The target is Enhancer of rudimentary homolog.

Target sequence: MATPKHTIVLLQETASKSTRTFSDFESVSEAMNGICQLYEQRLKQMNPGMRNITYDISELYAFIDQLGDLCCLVYNGYGAYEPHNKQWVKDRVFAHLKRMAQ

Starting nanobody, numbered sequentially along its chain: QVQLQESGGGLVQPGGSLRLSCAASGFTFSLSSMGWVRQAPGEGREWVSAISSILGNIYYADSVKGRFTIARDNVKNTLYLLMDSLKSDDTAVYYCARGRWWNTNKPSTADYWGQGTQVTVSS

A model of the two together, with the target as the first chain:
């Protein structure tokens, strides 16, 4: 079992710096869930009459690709954070969604 | 299970003071962004104050700056809101909340809320 590691997500939704946001999570798994929930919130905003939101993984990947910037900082256990890019996030989100489908 | 329990509300005269407390459990409090949201009768909820986890960002609504102070105790897993110079406009239910997705200066959402504690300022 992997030890939970504090994870900070740094995200810029568009090209505008005014859309910069961050959130922190107690584990990588929680951070991946947070990113999925953020996308689901956007889908609910675009489809306000729909209660049950579904999407294909490729739609979530497109959402991530269209972000102006995305970085995850994962605590290494020794006083520093290791940065990870959009591709790493896509891989981790996929693994997260596979676990939840089981 | 994430649990947030507020206390310390009550009836107070204008100019008075109160200290709100929020006992937190079920998550790593020291690594979480936390804040206070209030809701006056007939109004929507608004962030009053928030404090980020490691980065130490602090937000105060313009209406409370200089009068309210947010503090956290990571040993006791407790969030505080020290309210001084209270005004009738401060009357509201105050909720402790775990904040997510900081925009320029404050959390944009919350994923957990307490039951709320009533603060009433009247003469």
């Amino acid at each position: 079992m992997a030890t939970p590691k504090h994870t900070i997500v740094l995200l810029q939704e568009t090209a505008s710096k005014s859309t910069r946001t961050f959130s922190d999570f107690e584990s990588v798994s929680e951070a991946m869930n947070g990113i999925c929930q953020l996308y689901e919130q956007r889908l609910k905003q675009m489809n306000p009459g729909m209660r049950n939101i579904t999407y294909d993984i490729s739609e979530l990947y497109a959402f991530i690709d269209q972000l102006g910037d995305l970085c995850c900082l994962v605590y290494n256990g020794y006083g520093a954070y290791e940065p990870h890019n959009k591709q790493w996030v896509k891989d981790r989100v996929f693994a997260h969604l596979k676990r939840m489908a089981q | 299970q994430v649990q947030l329990q507020e206390s310390g509300g009550g009836l107070v005269q204008p100019g008075g003071s109160l200290r709100l407390s929020c006992a937190a459990s079920g998550f790593t409090f020291s690594l979480s962004s936390m804040g206070w949201v209030r809701q006056a009768p007939g109004e929507g909820r608004e962030w009053v104050s928030a404090i980020s986890s490691i980065l130490g960002n602090i937000y105060y609504a313009d209406s409370v700056k200089g009068r309210f102070t947010i503090a956290r105790d990571n040993v006791k897993n407790t969030l505080y809101l020290l309210m001084d110079s209270l005004k009738s406009d401060d009357t509201a239910v105050y909720y402790c909340a775990r904040g997510r997705w900081w925009n320029t200066n404050k959390p944009s959402t919350a994923d957990y809320w307490g039951q709320g504690t009533q603060v009433t300022v009247s003469s």

All structures and binding effects described here are computed predictions, and none has been measured.

## Round 1: W101F

The binder's Trp101, in CDR3, packs against target Val9, Leu11, Thr21, Ser23, Phe25, Ile35 and Leu38, and its backbone hydrogen-bonds to Thr21 and Ser23. What does W101F do?

Predicted affinity is far lower than for the starting design, and no reliable binding pose emerges. Phenylalanine is still aromatic, but its smaller ring probably cannot cover this broad, largely hydrophobic patch.

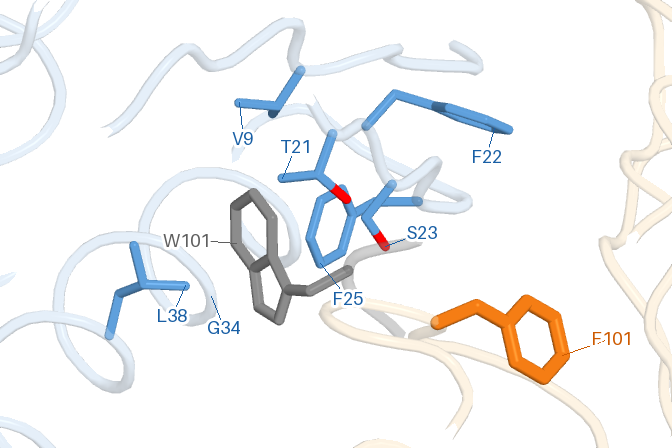
W101F, with the old side chain in gray, the new one in orange, and target Val9, Thr21, Phe22, Ser23, Phe25, Gly34 and Leu38 in blue. Only one of the repeated predictions is pictured each time, with dashes for its possible hydrogen bonds; some don't hold up in repeat predictions, and the text doesn't count them.

## Round 2: W101R

What if W101R puts a long, positively charged side chain on the patch that the tryptophan covers?

The result is a much lower predicted affinity, with no dependable pose. Arginine has reach and a flat end group, but burying its charge among nonpolar target residues is likely to be costly.

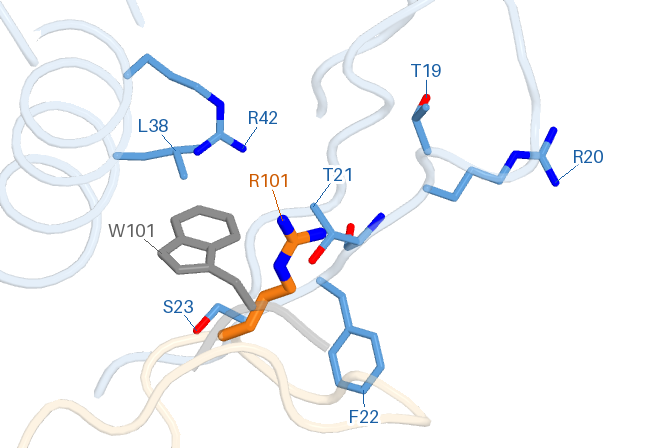
W101R laid onto the earlier design's pose, near target Thr19 to Ser23, Leu38 and Arg42.

## Round 3: T109E

The binder's Thr109, further along CDR3, has no lasting contact with the target. How does adding a negative charge through T109E play out?

Predicted affinity is essentially unchanged, so the starting design stays. Glu109 only grazes target Gln41, which suggests that the position is too peripheral for this change to matter.

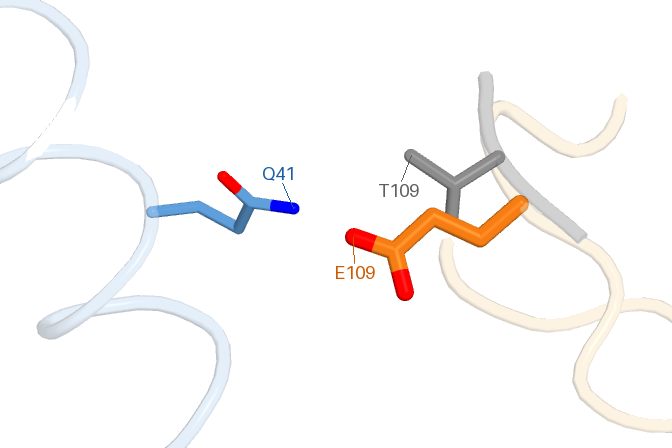
T109E with target Gln41.

## Round 4: R100K

In the binder's CDR3, Arg100 hydrogen-bonds to the backbone of target Asp24 and rests against Phe25. What follows from R100K, which keeps the positive charge?

Predicted affinity is higher, making this the best design so far. Lys100 keeps both contacts, and others appear: binder Ser33 bonds through its backbone to target Asp24, binder Ile54 meets target Ile8, and the backbones of binder Trp101 and target Phe22 share a hydrogen bond. Lysine's smaller tip may let the surrounding loops settle closer.

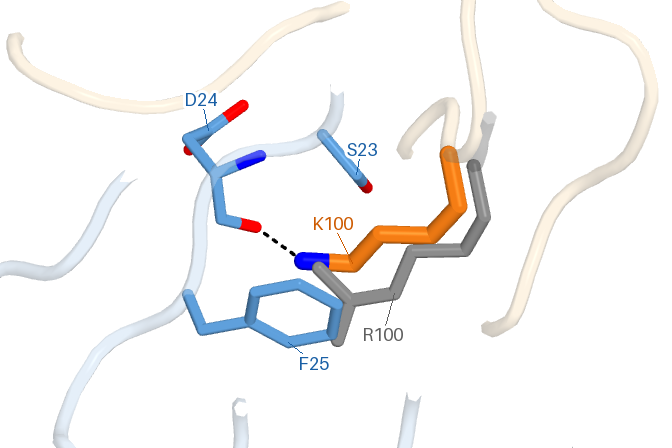
R100K with target Ser23, Asp24 and Phe25.

## Round 5: N103Y

The binder's Asn103, in CDR3, only brushes target Arg20 and Thr21. With Lys100 carried forward, what is the effect of N103Y?

This variant has far lower predicted affinity than the best design so far and is set aside. It cannot be placed on the target with confidence, so no contacts explain the loss. The larger ring may be hard to accommodate in this particular sequence.

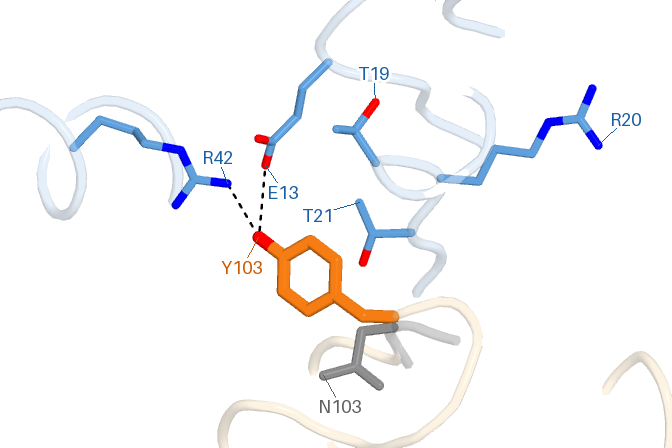
N103Y with target Glu13, Thr19, Arg20, Thr21 and Arg42.

## Round 6: S52G

Ser52, in the binder's CDR2, lies against target Phe22. What happens when S52G removes its side chain?

Predicted affinity is lower, and serine stays. Gly52 makes no persistent contact, and binder Ser33 loses its backbone hydrogen bond to target Asp24. Besides giving up some packing, glycine may make the loop more mobile.

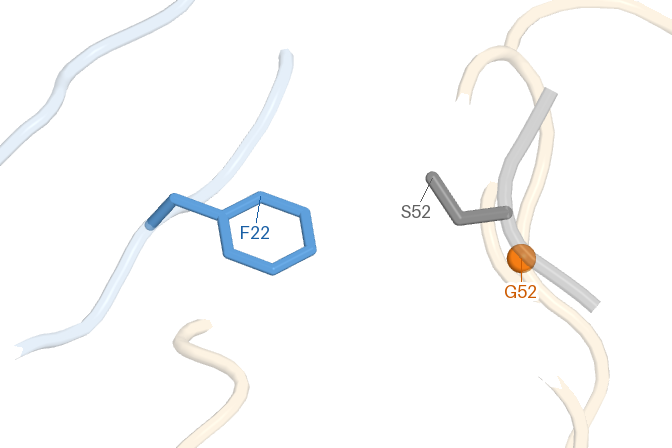
S52G with target Phe22.

## Round 7: N103I

How does N103I fare, placing a branched, nonpolar side chain where the binder's asparagine skims target Arg20 and Thr21?

It gives much lower predicted affinity and no trustworthy pose. Isoleucine branches close to the backbone and may disfavor a loop shape that asparagine allows, though there are no contacts to confirm this.

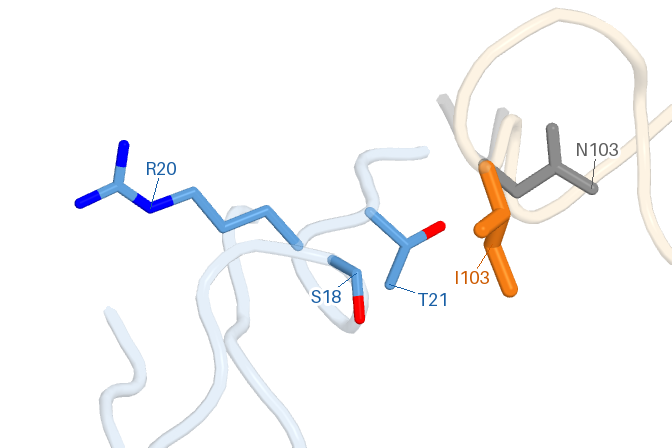
N103I with target Ser18, Arg20 and Thr21.

## Round 8: L55D

The binder's Leu55, in CDR2, packs against target Phe22. What comes of L55D, which trades a hydrophobic side chain for a short acidic one?

The change brings higher predicted affinity and joins R100K in the best design so far. Asp55 has no steady partner on the target. Binder Ser52 also leaves target Phe22, while binder Ile54 takes up that ring and gives up target His6. The benefit therefore seems indirect, perhaps a rearrangement of CDR2 with the aspartate facing water.

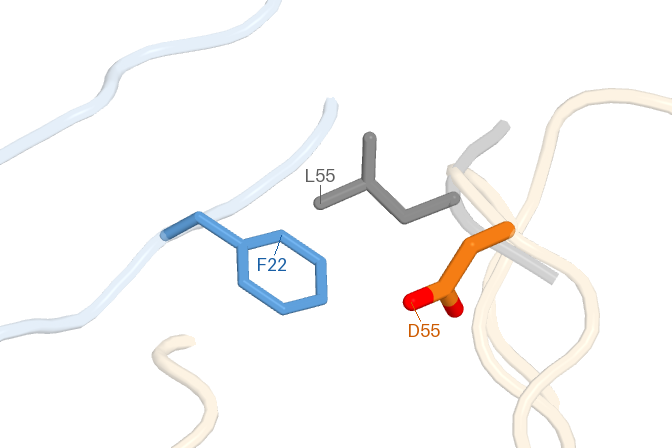
L55D with target Phe22.

## Round 9: G99L

Gly99, near the start of the binder's CDR3, makes no regular contact with the target. What does G99L do by adding a side chain there?

Predicted affinity is far lower, and the pose becomes uncertain. Glycine may provide the room or backbone angles that position the binder's neighboring Lys100 and Trp101.

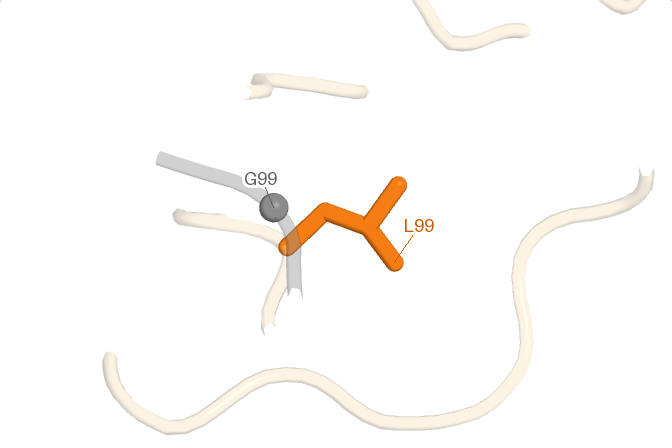
G99L, with no target residue close enough to be drawn.

## Round 10: L31F

In CDR1, the binder's Leu31 packs against target His6 and hydrogen-bonds to it through the leucine backbone. How does the aromatic replacement L31F compare?

Its predicted affinity is much lower. Phe31 still touches His6, but the hydrogen bond is gone, as is a salt bridge that the best design so far makes between binder Lys100 and target Asp24. The bulkier ring may push these polar partners out of alignment.

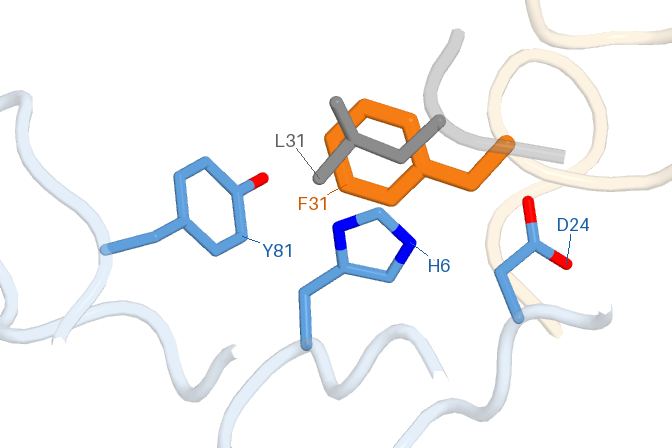
L31F with target His6, Asp24 and Tyr81.

## Round 11: L31S

What if L31S instead replaces the leucine on target His6 with a small polar residue?

Predicted affinity is again far lower, this time without a credible pose. Serine probably offers too little nonpolar surface to hold CDR1 against the histidine.

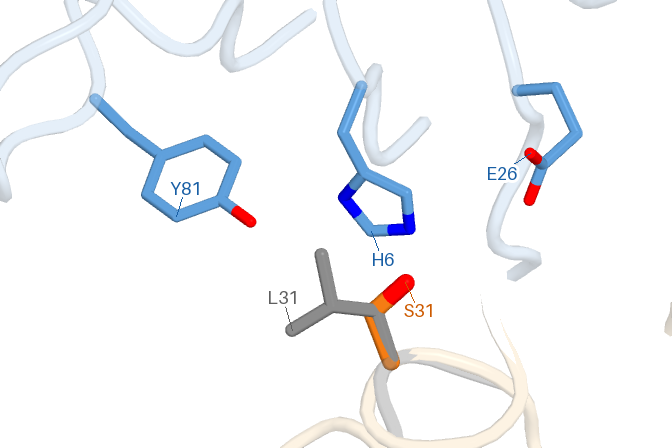
L31S laid onto the earlier design's pose, with target His6, Glu26 and Tyr81.

## Round 12: K100Y

The binder's Lys100 hydrogen-bonds to the backbone of target Asp24 and forms a salt bridge with its side chain. What is the effect of K100Y?

Tyrosine leaves predicted affinity much lower, and no clear pose is found. A neutral, rigid ring cannot pair with the aspartate's charge, and it may also crowd the site.

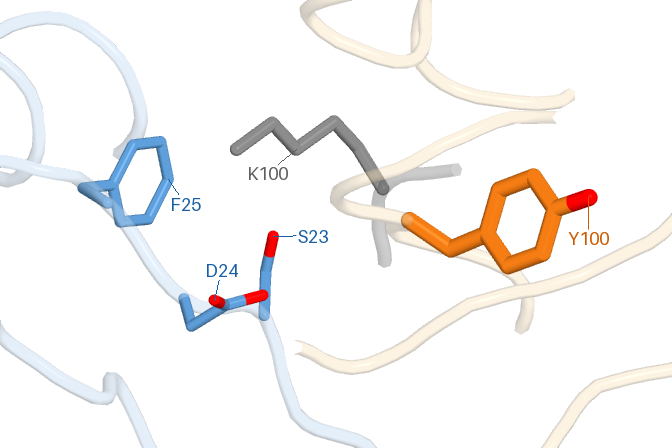
K100Y with target Ser23, Asp24 and Phe25.

## Round 13: L31T

Threonine is shorter than the binder's Leu31 but has a methyl group that serine lacks. How does L31T fare at the contact with target His6?

Predicted affinity is far lower. Thr31 keeps both the packing and the backbone hydrogen bond, but binder Thr28 loses its hydrogen bond to target Glu26. Target Asp24 also loses its bond to the binder's Ser33 backbone and its salt bridge with Lys100. Leucine's size and shape thus appear to keep nearby contacts in register.

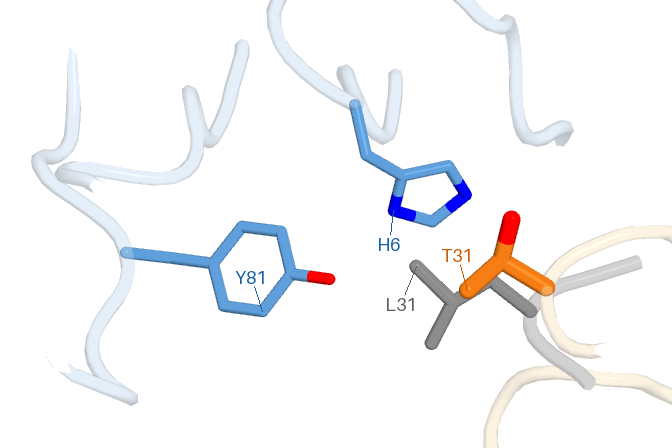
L31T with target His6 and Tyr81.

## Round 14: N103S

What happens when N103S puts a smaller polar residue where the binder's Asn103 lightly touches target Arg20 and Thr21?

A much lower predicted affinity follows. Ser103 holds no stable contact, the binder shifts on the target, and target Asp24 again loses the Ser33 backbone bond and the Lys100 salt bridge. Despite its faint contacts, asparagine may support CDR3 in a way that serine cannot.

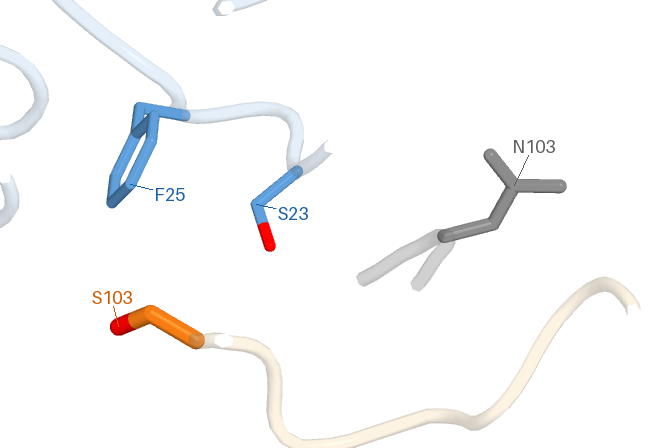
N103S, with the old binder laid onto the new pose, near target Ser23 and Phe25.

## Round 15: W101S

The binder's Trp101 now lies against target Val9, Thr21, Phe22, Ser23, Phe25 and Leu38, with backbone hydrogen bonds along Thr21 to Ser23. What does W101S do?

Predicted affinity is far lower, with no well-defined pose. Serine could in principle make the same backbone bonds but, like phenylalanine and arginine, it presumably cannot replace the packing of the broad indole ring.

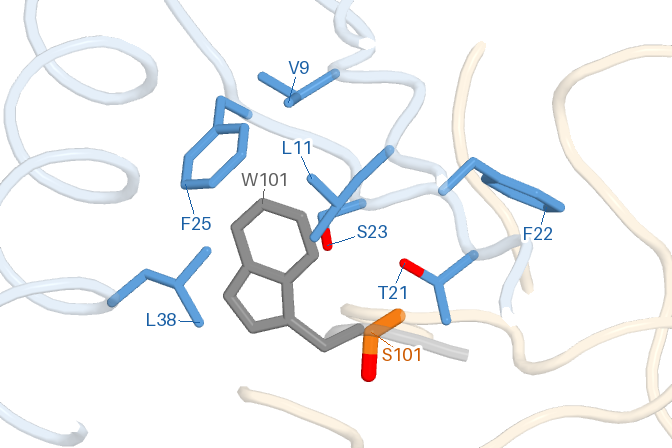
W101S with target Val9, Leu11, Thr21, Phe22, Ser23, Phe25 and Leu38.

## Round 16: N103Y

The binder's Asn103 still makes only glancing contact with target Arg20 and Thr21. What does N103Y do in the design carrying L55D/R100K?

Here predicted affinity is higher, and the variant becomes the best design so far. Tyr103 packs along target Thr19, Arg20 and Thr21, which apparently outweighs the loss of binder Trp101's backbone hydrogen bond to Thr21.

Only L55D separates this variant from that of round 5, so the tyrosine's predicted effect depends on binder position 55. The altered CDR2 packing may allow a fit that suits the ring, but the contacts do not establish how.

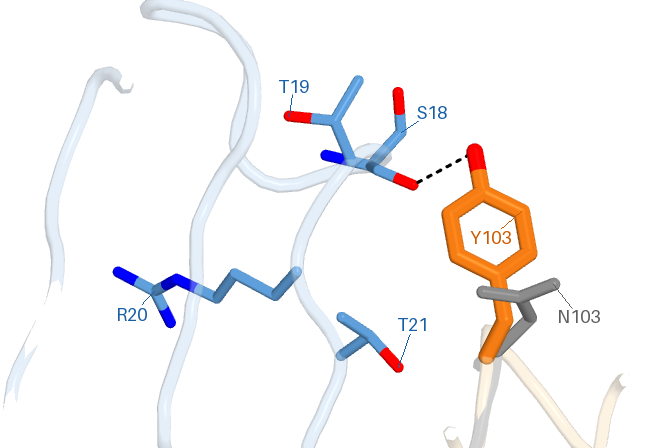
N103Y with target Ser18, Thr19, Arg20 and Thr21.

## Round 17: K100R

The binder's Lys100 bonds to the backbone of target Asp24, pairs with its charge and rests on Phe25. With Asp55 and Tyr103 in the binder, what does restoring arginine through K100R do?

The reversal gives far lower predicted affinity, so lysine stays. Arg100 keeps the hydrogen bond and the packing but lacks the salt bridge, and binder Ser33 loses its backbone bond to Asp24. As in round 4, the shape of the charged group seems to matter.

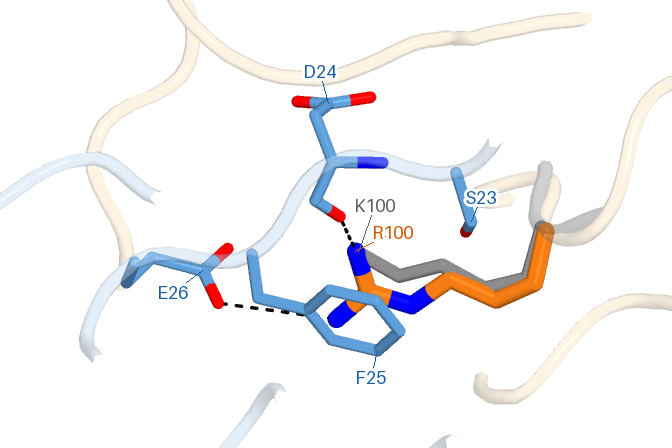
K100R with target Ser23, Asp24, Phe25 and Glu26.

## What the predictions favor

The best design overall carries L55D/R100K/N103Y. Its predicted affinity is far higher than that of the starting design, and its interface is modelled with confidence.

Final sequence: QVQLQESGGGLVQPGGSLRLSCAASGFTFSLSSMGWVRQAPGEGREWVSAISSIDGNIYYADSVKGRFTIARDNVKNTLYLLMDSLKSDDTAVYYCARGKWWYTNKPSTADYWGQGTQVTVSS

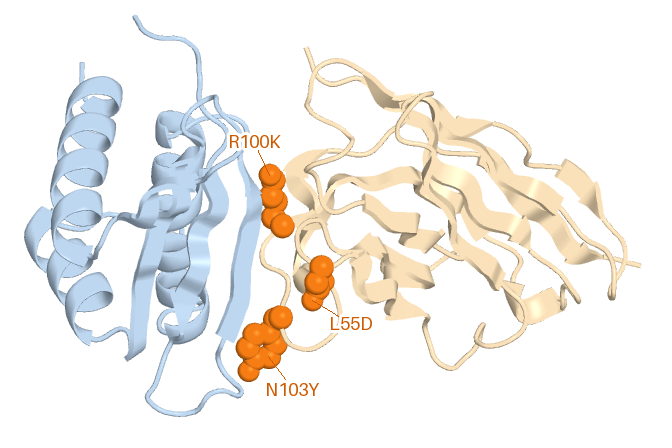
The whole final complex, with the target in pale blue, the binder in pale orange and the side chains that differ from the start as orange spheres.

The predictions favor a binder whose CDR3 runs along the target strand from Arg20 to Phe25. Binder position 101 calls for tryptophan, covering the hydrophobic patch between the target's strands and helix, while binder Trp102 packs against target Phe22 and pairs with its backbone. Lysine at binder position 100 suits target Asp24, which also takes hydrogen bonds from binder Ser33 and Ser53. Tyrosine at 103 extends the packing to target Thr19, and is favored with aspartate at 55 but not with leucine there.

Around this core, the favored binder keeps Leu31 on target His6, Ile54 on target Ile8 and Phe22, and Phe27 and Thr28 at target Glu26. The predictions argue against a smaller or charged residue at binder position 101, arginine or tyrosine at 100, isoleucine or serine at 103, and an aromatic or small polar residue at 31. They also disfavor adding bulk at the binder's Gly99 or removing the side chain of its Ser52.